The target is a PqqD family protein from Paracoccaceae.

Target sequence: MSKNKFEVPSESIVHEEFDGDLVILNLETGQYFGLNLTASLIWNALMQGASADSLASINGISSTLQSFITRLVDLGLVVETTSPGTQPDPVLKKSLEDASAAPDLEIYDDLSDLILADPIHDVDNAEGWPKMPGQS

Starting nanobody, numbered sequentially along the chain: QVQLQESGGGLVQAGGSLRLSCAASGSISSAFVVGWYRQAPGKQRELVAAIVGNRYALYANSVKGRFTISRDNAANTVYLQMNSLKPEDTAVYYCNVDLSYRPGSGLDYWGQGTQVTVSS

Here is the predicted structure of the unmutated complex.
């Protein structure tokens, strides 16, 4: 198991929590990935700098962790760094110990026909777009 | 249930501009995807532009650089600014809101559409 930190390979890999699930979006391909609870906890631990070997000691994920991290690498969602990793946050470690399912993700392609654009906020970030105000 | 109503369509000469609006009857601030589709006569409906997670805009190659999707969460409204319009942009444009990223959730809502006609 790696003793190093992992990181996202570029600014094109972003994540957002949605409906209680972690969803990862690849802005270059338009693919997005729904992570189950166990996968979400592993992702959060990796993004906080935990090493794979530090997570491998956790009962319940030790047999599936390496294949899941390999899948994240193969999908282009993380890369291993040369920097030493850390232990997981105690709250995340507890949550992983209590998790009942193997880590998994679903891949969605229905946005893949679209071209990556710059990230946008609402056009009028301070005031909002022109509305139909007073014309309620 | 969320009801969606498009407006702003019409007839415009090639090179012109239109701005479409889609008013939602309820909050769309937590929507996974808001988007605009279009359907030309005899063609399948196609996704034109989408905002994912209230932050990221994606566009079909045919419209990138000409169209801009935006949303105003306080007004529960999605916009499509269409510039440099071409005759091939002629279609009925539909607003779509998908409140969940999971397929088959039943939280996928559509407007009735607004006609855009671009004359040469």
């Amino acid at each position: 198991m790696s003793k190093n930190k992992f990181e996202v390979p570029s600014e094109s890999i972003v994540h957002e929590e949605f409906d209680g699930d972690l969803v990862i979006l690849n802005l270059e391909t338009g693919q997005y990935f729904g992570l189950n609870l166990t996968a979400s906890l592993i992702w959060n631990a990796l993004m906080q700098g935990a090493s794979a070997d530090s997570l491998a000691s956790i009962n319940g994920i030790s047999s599936t962790l390496q294949s899941f991290i390999t899948r994240l690498v193969d999908l282009g969602l993380v890369v291993e760094t040369t920097s030493p990793g850390t232990q997981p946050d105690p709250v995340l470690k507890k949550s992983l110990e209590d998790a009942s399912a193997a880590p998994d993700l679903e891949i969605y392609d229905d946005l893949s026909d679209l071209i990556l654009a710059d990230p946008i906020h609402d056009v009028d970030n301070a005031e909002g777009w022109p509305k139909m105000p007073g014309q309620s | 249930q969320v009801q969606l109503q498009e407006s702003g369509g019409g007839l415009v000469q090639a090179g012109g501009s239109l701005r479409l609006s889609c008013a939602a009857s309820g909050s769309i601030s937590s929507a996974f995807v808001v988007g605009w589709y279009r359907q030309a006569p005899g063609k399948q409906r196609e996704l034109v532009a989408a905002i994912v997670g209230n932050r990221y805009a994606l566009y079909a190659n045919s419209v990138k650089g000409r169209f801009t999707i935006s949303r105003d969460n306080a007004a529960n409204t999605v916009y499509l600014q269409m510039n440099s319009l071409k005759p091939e942009d002629t279609a009925v444009y539909y607003c779509n809101v998908d409140l969940s990223y999971r397929p088959g959730s039943g939280l996928d809502y559509w407007g009735q559409g607004t006609q855009v006609t671009v004359s040469s």

All structures here are computed and every ranking is a prediction from a modeled interface, not a measurement.

## Mutant 1: A31H/Y59G

In the binder, CDR1 residue A31 grazes target F18, while CDR2 residue Y59 lies against target A117 and forms a backbone hydrogen bond with I115. This mutant ranks lower than its parent, the starting design. H31 still only brushes F18, and G59 keeps the backbone bond but loses the A117 contact. The pose shifts, and CDR3 gives up hydrogen bonds to target D19 and D21. Losing the tyrosine ring may loosen the fit, though H31 could also contribute.

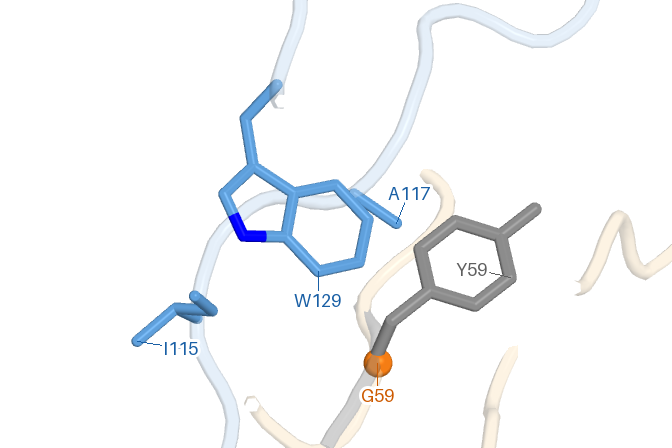
Y59G near target I115, A117 and W129, with the old binder laid onto the new pose; old side chains are gray, new ones orange and target residues blue. Throughout, dashed lines are the polar contacts of just the one model drawn; a bond that most other predictions lack is treated as absent in the text.

## Mutant 2: R55N/L58V/L99Y/R102N

Binder R55 and R102 form salt bridges with target E16 and D21, respectively. Binder L58 rests on target L114 and L116, and binder L99 skims D19. The result ranks far lower, and the complex cannot be modeled reliably. Removing both arginines while shortening a hydrophobic side chain plausibly costs too much, but the effects cannot be separated.

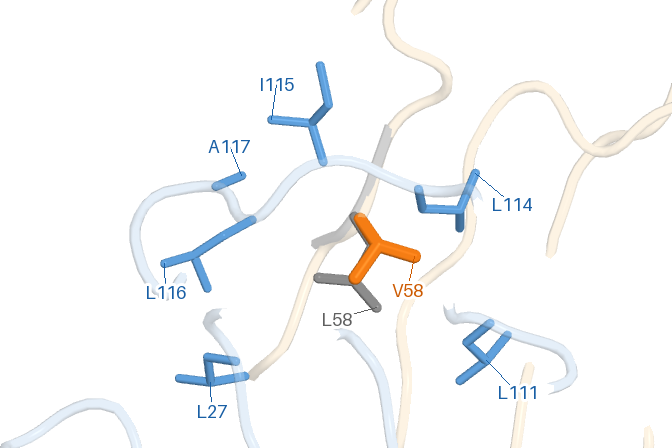
L58V laid onto the parent's pose, with target L27, L111 and L114 to A117.

## Mutant 3: N54D/G104S

Neither N54 in CDR2 nor G104 in CDR3 holds a persistent contact with the target. The ranking is essentially unchanged, so the parent stays. Although the modeled pose differs, the new residues also find no lasting partner, which probably explains the tie.

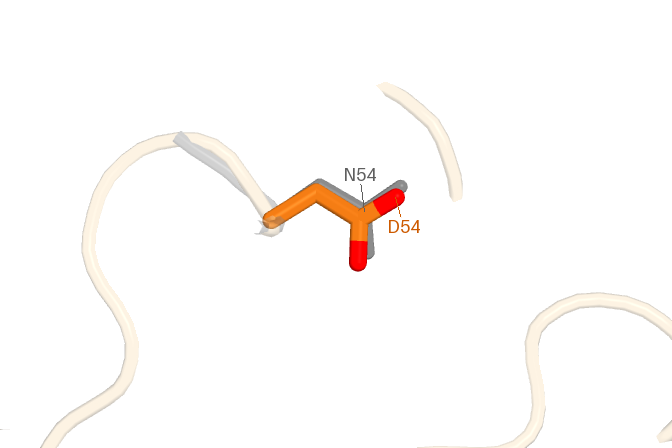
N54D with the old binder laid onto the new pose, where no target residue is close enough to draw.

## Mutant 4: V52R

V52 in CDR2 sits against target L25. With arginine here, the mutant ranks far lower and has no dependable pose. This single mutation is enough to do the damage, probably because a long, charged side chain cannot fit where a compact one meets a hydrophobic surface.

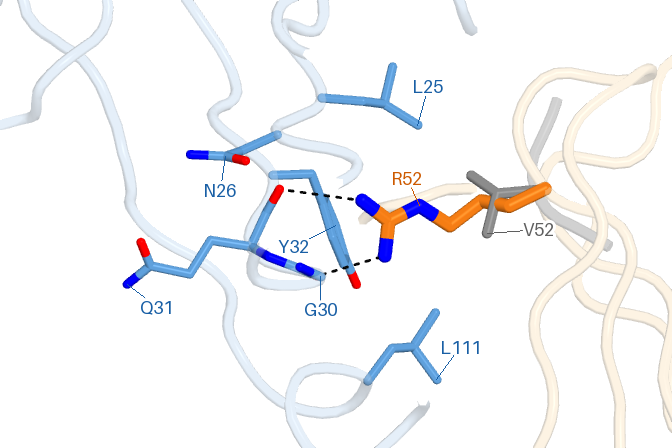
V52R with target L25, N26, G30, Q31, Y32 and L111.

## Mutant 5: I51T/Y59W/L99P/R102L

Binder I51 has no regular partner, and L99 only grazes target D19. Binder Y59 contacts target I115 and A117, and R102 pairs with D21. Together the mutations rank lower. W59 preserves the tyrosine's contacts and T51 reaches target W129, but L102 holds nothing and P99 makes only glancing contacts. In the shifted pose, binder S100 and Y101 lose their hydrogen bonds to target D19 and D21. Weaker CDR3 attachment to these acidic residues is a likely cause.

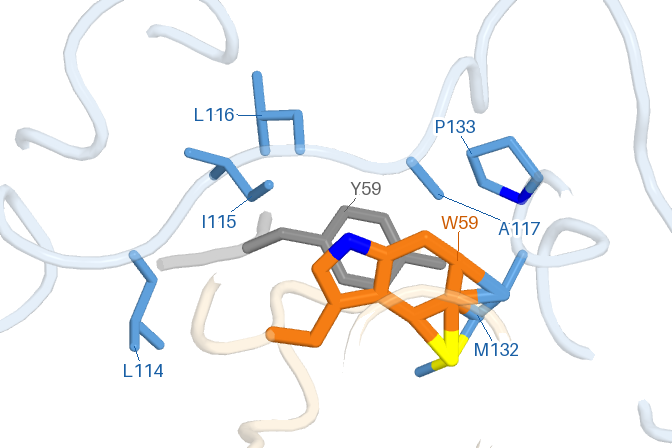
Y59W with target L114 to A117, M132 and P133.

## Mutant 6: G53F

G53 in CDR2 has no side chain and no steady contact with the target. Phenylalanine ranks higher, and this mutant becomes the parent. The ring settles against target E16, V23 and L25, and neighboring binder V52 gains contact with L111. It seems to fill unused space, covering hydrophobic surface that glycine left open.

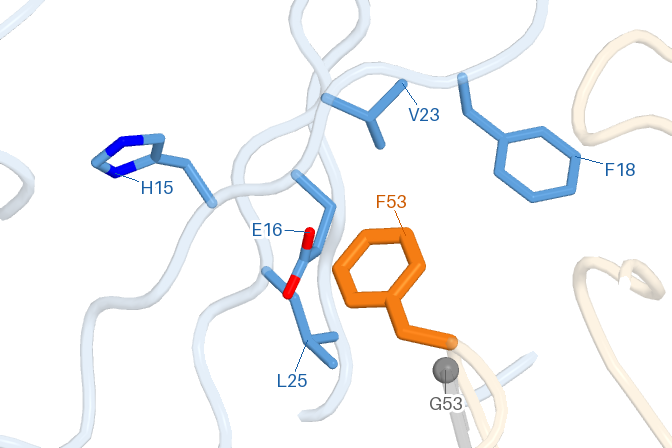
G53F with target H15, E16, F18, V23 and L25.

## Mutant 7: F53Y/R55A/S100K/R102L

Binder F53 covers target E16, V23 and L25, while R55 now only brushes E16 and I120. In CDR3, S100 hydrogen-bonds to target D19 and R102 pairs with D21. This combination ranks far lower. Y53 hydrogen-bonds to the target's E16 backbone but leaves V23 and L25. A55 meets target K131, and K100 forms a salt bridge with D110, while L102 and Y101 no longer hold D21. The new polar contacts apparently cannot make up for the lost packing and the release of D21.

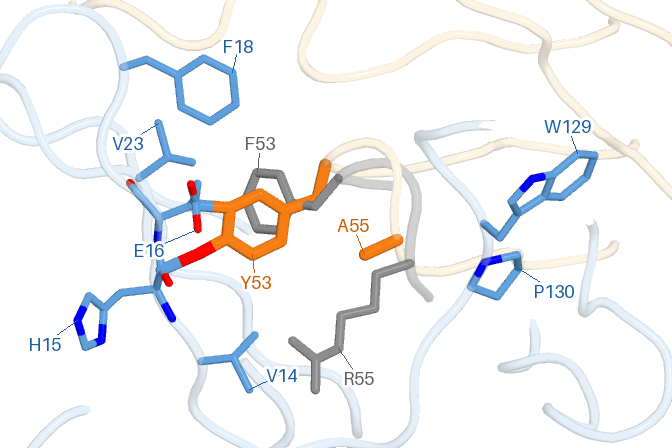
F53Y and R55A with target V14, H15, E16, F18, V23, W129 and P130.

## Mutant 8: V33T/L99K

Both binder residues make only light contact, V33 with target L111 and L99 with F18 and D19. The pair ranks higher and is carried forward. T33 sits more firmly against L111, and binder Y101 adds a backbone hydrogen bond to target Y32. K99 remains peripheral and forms no salt bridge, though its charge may suit the acidic surroundings. Either mutation could account for the gain.

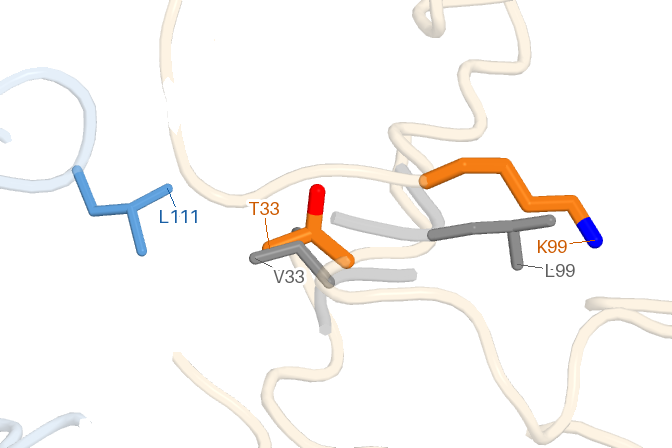
L99K and V33T with target L111.

## Mutant 9: Y101F

Y101 in CDR3 nestles among target D21, V23, Y32, G34 and Y108, with a hydrogen bond to D21 and a backbone bond to Y32. Phenylalanine ranks about level, and the parent keeps its tyrosine. The side-chain bond to D21 disappears, but the ring keeps the same neighbors and the backbone bond survives. The ring therefore appears to matter more than its hydroxyl.

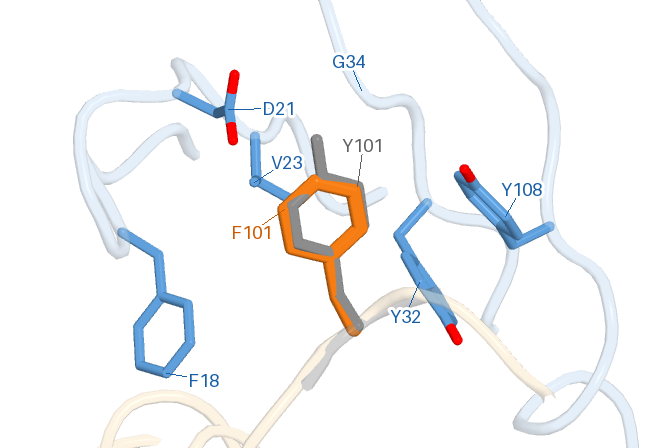
Y101F with target F18, D21, V23, Y32, G34 and Y108.

## Mutant 10: Y56I/Y101R

Binder Y56 lies across target V14 and L27, and Y101 occupies the site between target D21 and Y108. The mutant falls far lower in the ranking. I56 retains only L27, while R101 just skims target Y32 and Y108 and does not pair with D21. Binder T33 and V52 also lose target L111. Neither replacement seems to reproduce the broad contact of an aromatic ring, though their separate costs are unknown.

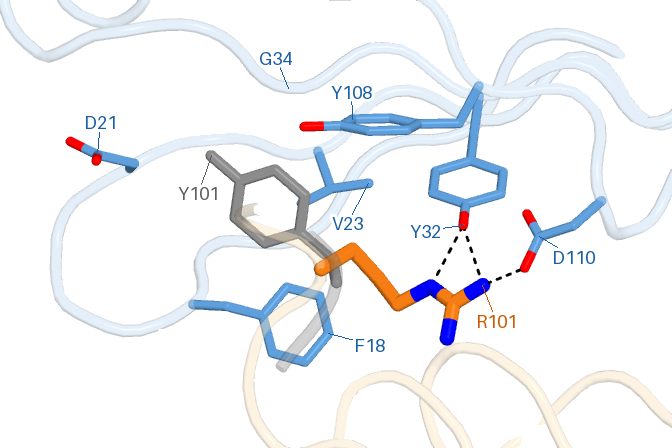
Y101R with target F18, D21, V23, Y32, G34, Y108 and D110.

## Mutant 11: T33M/A57S/L58F/D108N

Binder T33 touches target L111, A57 makes a backbone hydrogen bond with A117, and L58 rests on L114 and I115. Binder D108 has no consistent partner. This set ranks higher and becomes the new parent. F58 spans target L25, L27, L114 and L116, and as the pose shifts, binder F53 extends to V14 and H15. S57 keeps the backbone bond, M33 makes only light contact, and N108 stays free. Wider hydrophobic coverage by F58 is an attractive explanation, but it is never tested alone.

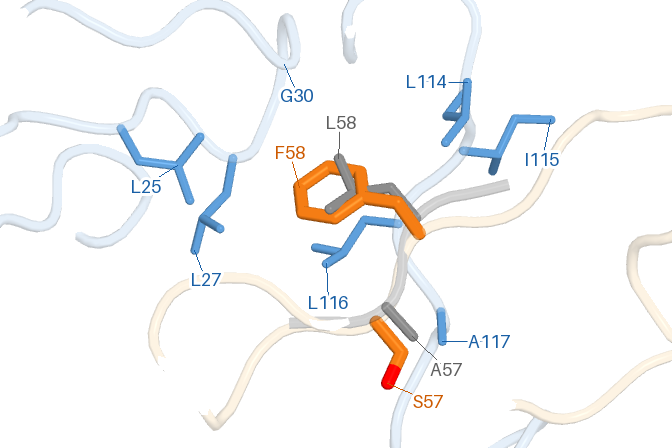
L58F and A57S with target L25, L27, G30 and L114 to A117.

## Mutant 12: F53G/S57A/F58L/Y101I

The CDR2 mutations restore starting residues. Binder F53 covers target V14 to E16, F18, V23 and L25; S57 bonds to the A117 backbone; and F58 bridges the leucine patch. In CDR3, Y101 lies between target D21 and Y108. The outcome is a far lower rank. A57 keeps its bond, but G53 makes only faint contact, L58 holds just L114, and I101 loses D21 and G34. Stripping out so much aromatic surface at once probably leaves the interface poorly filled.

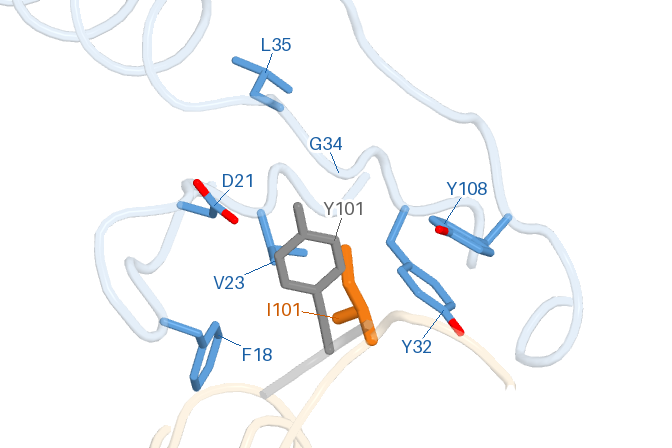
Y101I with target F18, D21, V23, Y32, G34, L35 and Y108.

## Mutant 13: V52A/F58W/Y59W/R102Y

Binder V52 touches target L25 and L111, F58 covers the leucine patch, Y59 holds I115 and A117, and R102 pairs with D21. These mutations rank far lower. In the shifted pose, A52 loses both leucines, W58 keeps only L114, W59 loses the I115 backbone bond, and Y102 moves to target N36. Since W59 kept that bond in mutant 5, the disruption may owe more to the other mutations, perhaps too little bulk at 52 and too much at 58.

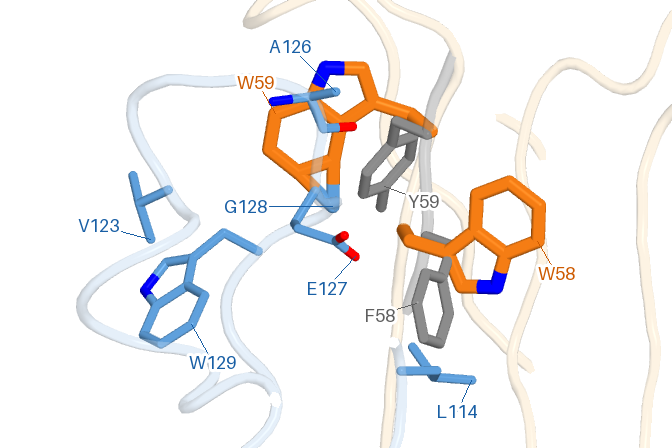
F58W and Y59W near target L114, V123 and A126 to W129, with the old binder laid onto the new pose.

## Mutant 14: V52I/S57A

Binder V52 fits against target L25 and L111, and S57 pairs with the A117 backbone. Relative to the parent, this mutant ranks lower. The pose moves: I52 meets target I115, F58 loses L25 and L116, and binder residues 57 and 59 lose their backbone bonds to A117 and I115. Alanine supported that pairing in earlier designs, so the slightly larger isoleucine is the likelier cause, although it is not isolated.

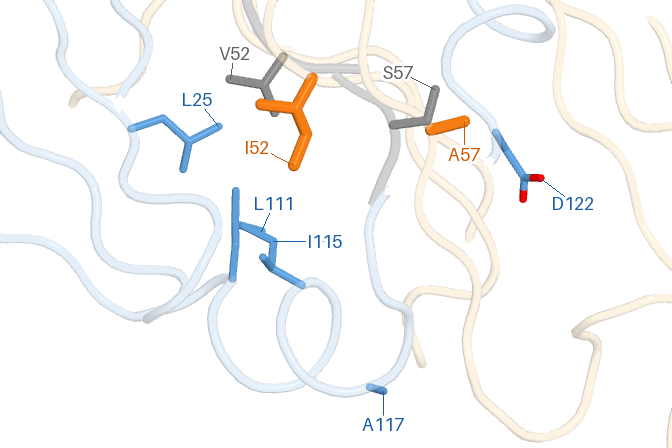
V52I and S57A with target L25, L111, I115, A117 and D122.

## Mutant 15: Y56G/S100N

Binder Y56 covers target V14 and L27, while S100 touches and hydrogen-bonds to D19. The pair ranks far lower. The pose shifts, G56 only grazes target L27 and L116, and N100 loses the hydrogen bond. Removing the ring probably uncovers hydrophobic surface, and asparagine may fit less well than serine beside D19.

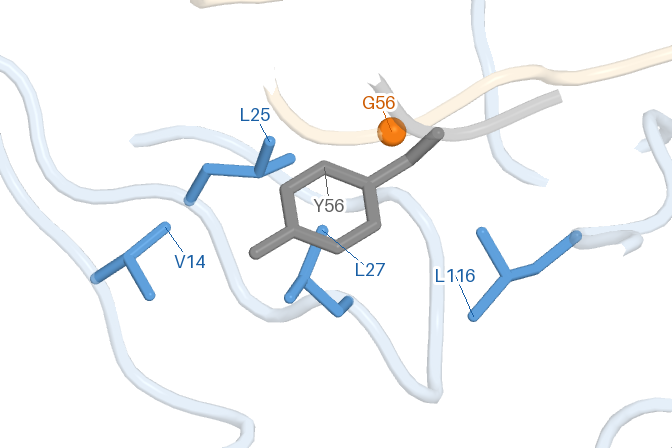
Y56G with target V14, L25, L27 and L116.

## What the predictions favor

The best design is mutant 11, which carries V33M/G53F/A57S/L58F/L99K/D108N relative to the start. It ranks far higher than the starting nanobody, and its interface is modeled with confidence.

Final sequence: QVQLQESGGGLVQAGGSLRLSCAASGSISSAFMVGWYRQAPGKQRELVAAIVFNRYSFYANSVKGRFTISRDNAANTVYLQMNSLKPEDTAVYYCNVDKSYRPGSGLNYWGQGTQVTVSS

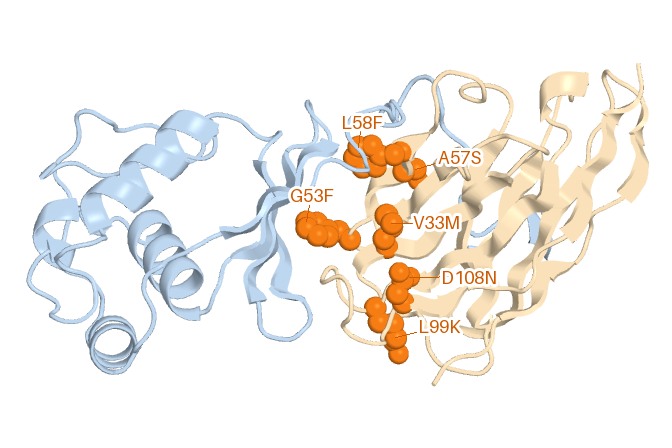
The whole final complex, with the target pale blue, the binder pale orange and side chains that differ from the start as orange spheres.

The predictions favor a CDR2 that covers the target's hydrophobic face with well-fitted side chains. Phenylalanine at binder position 53, over target V23 and L25, is the one gain traced to a single mutation. Alongside it, the best design has a compact valine at 52, tyrosine at 56 against target V14 and L27, and phenylalanine at 58 across the leucines. Binder residues 57 and 59 pair through their backbones with target A117 and I115, while framework L47, N61 and K64 support the contact with that loop.

In CDR3, the models prefer an aromatic ring at 101, either tyrosine or phenylalanine, against target V23, G34 and Y108. Small, polar S100 and positively charged R102 engage target D19 and D21. Every mutant that replaces either ranks lower, though always with other mutations present.

The clearest thing to avoid is arginine at binder position 52. Combined mutants also argue against resizing that valine, removing the rings at 53, 56, 58, 59 or 101, or assuming that a bigger ring is better. This target appears to reward close hydrophobic fit that preserves the backbone pairing and the salt bridge to its D21.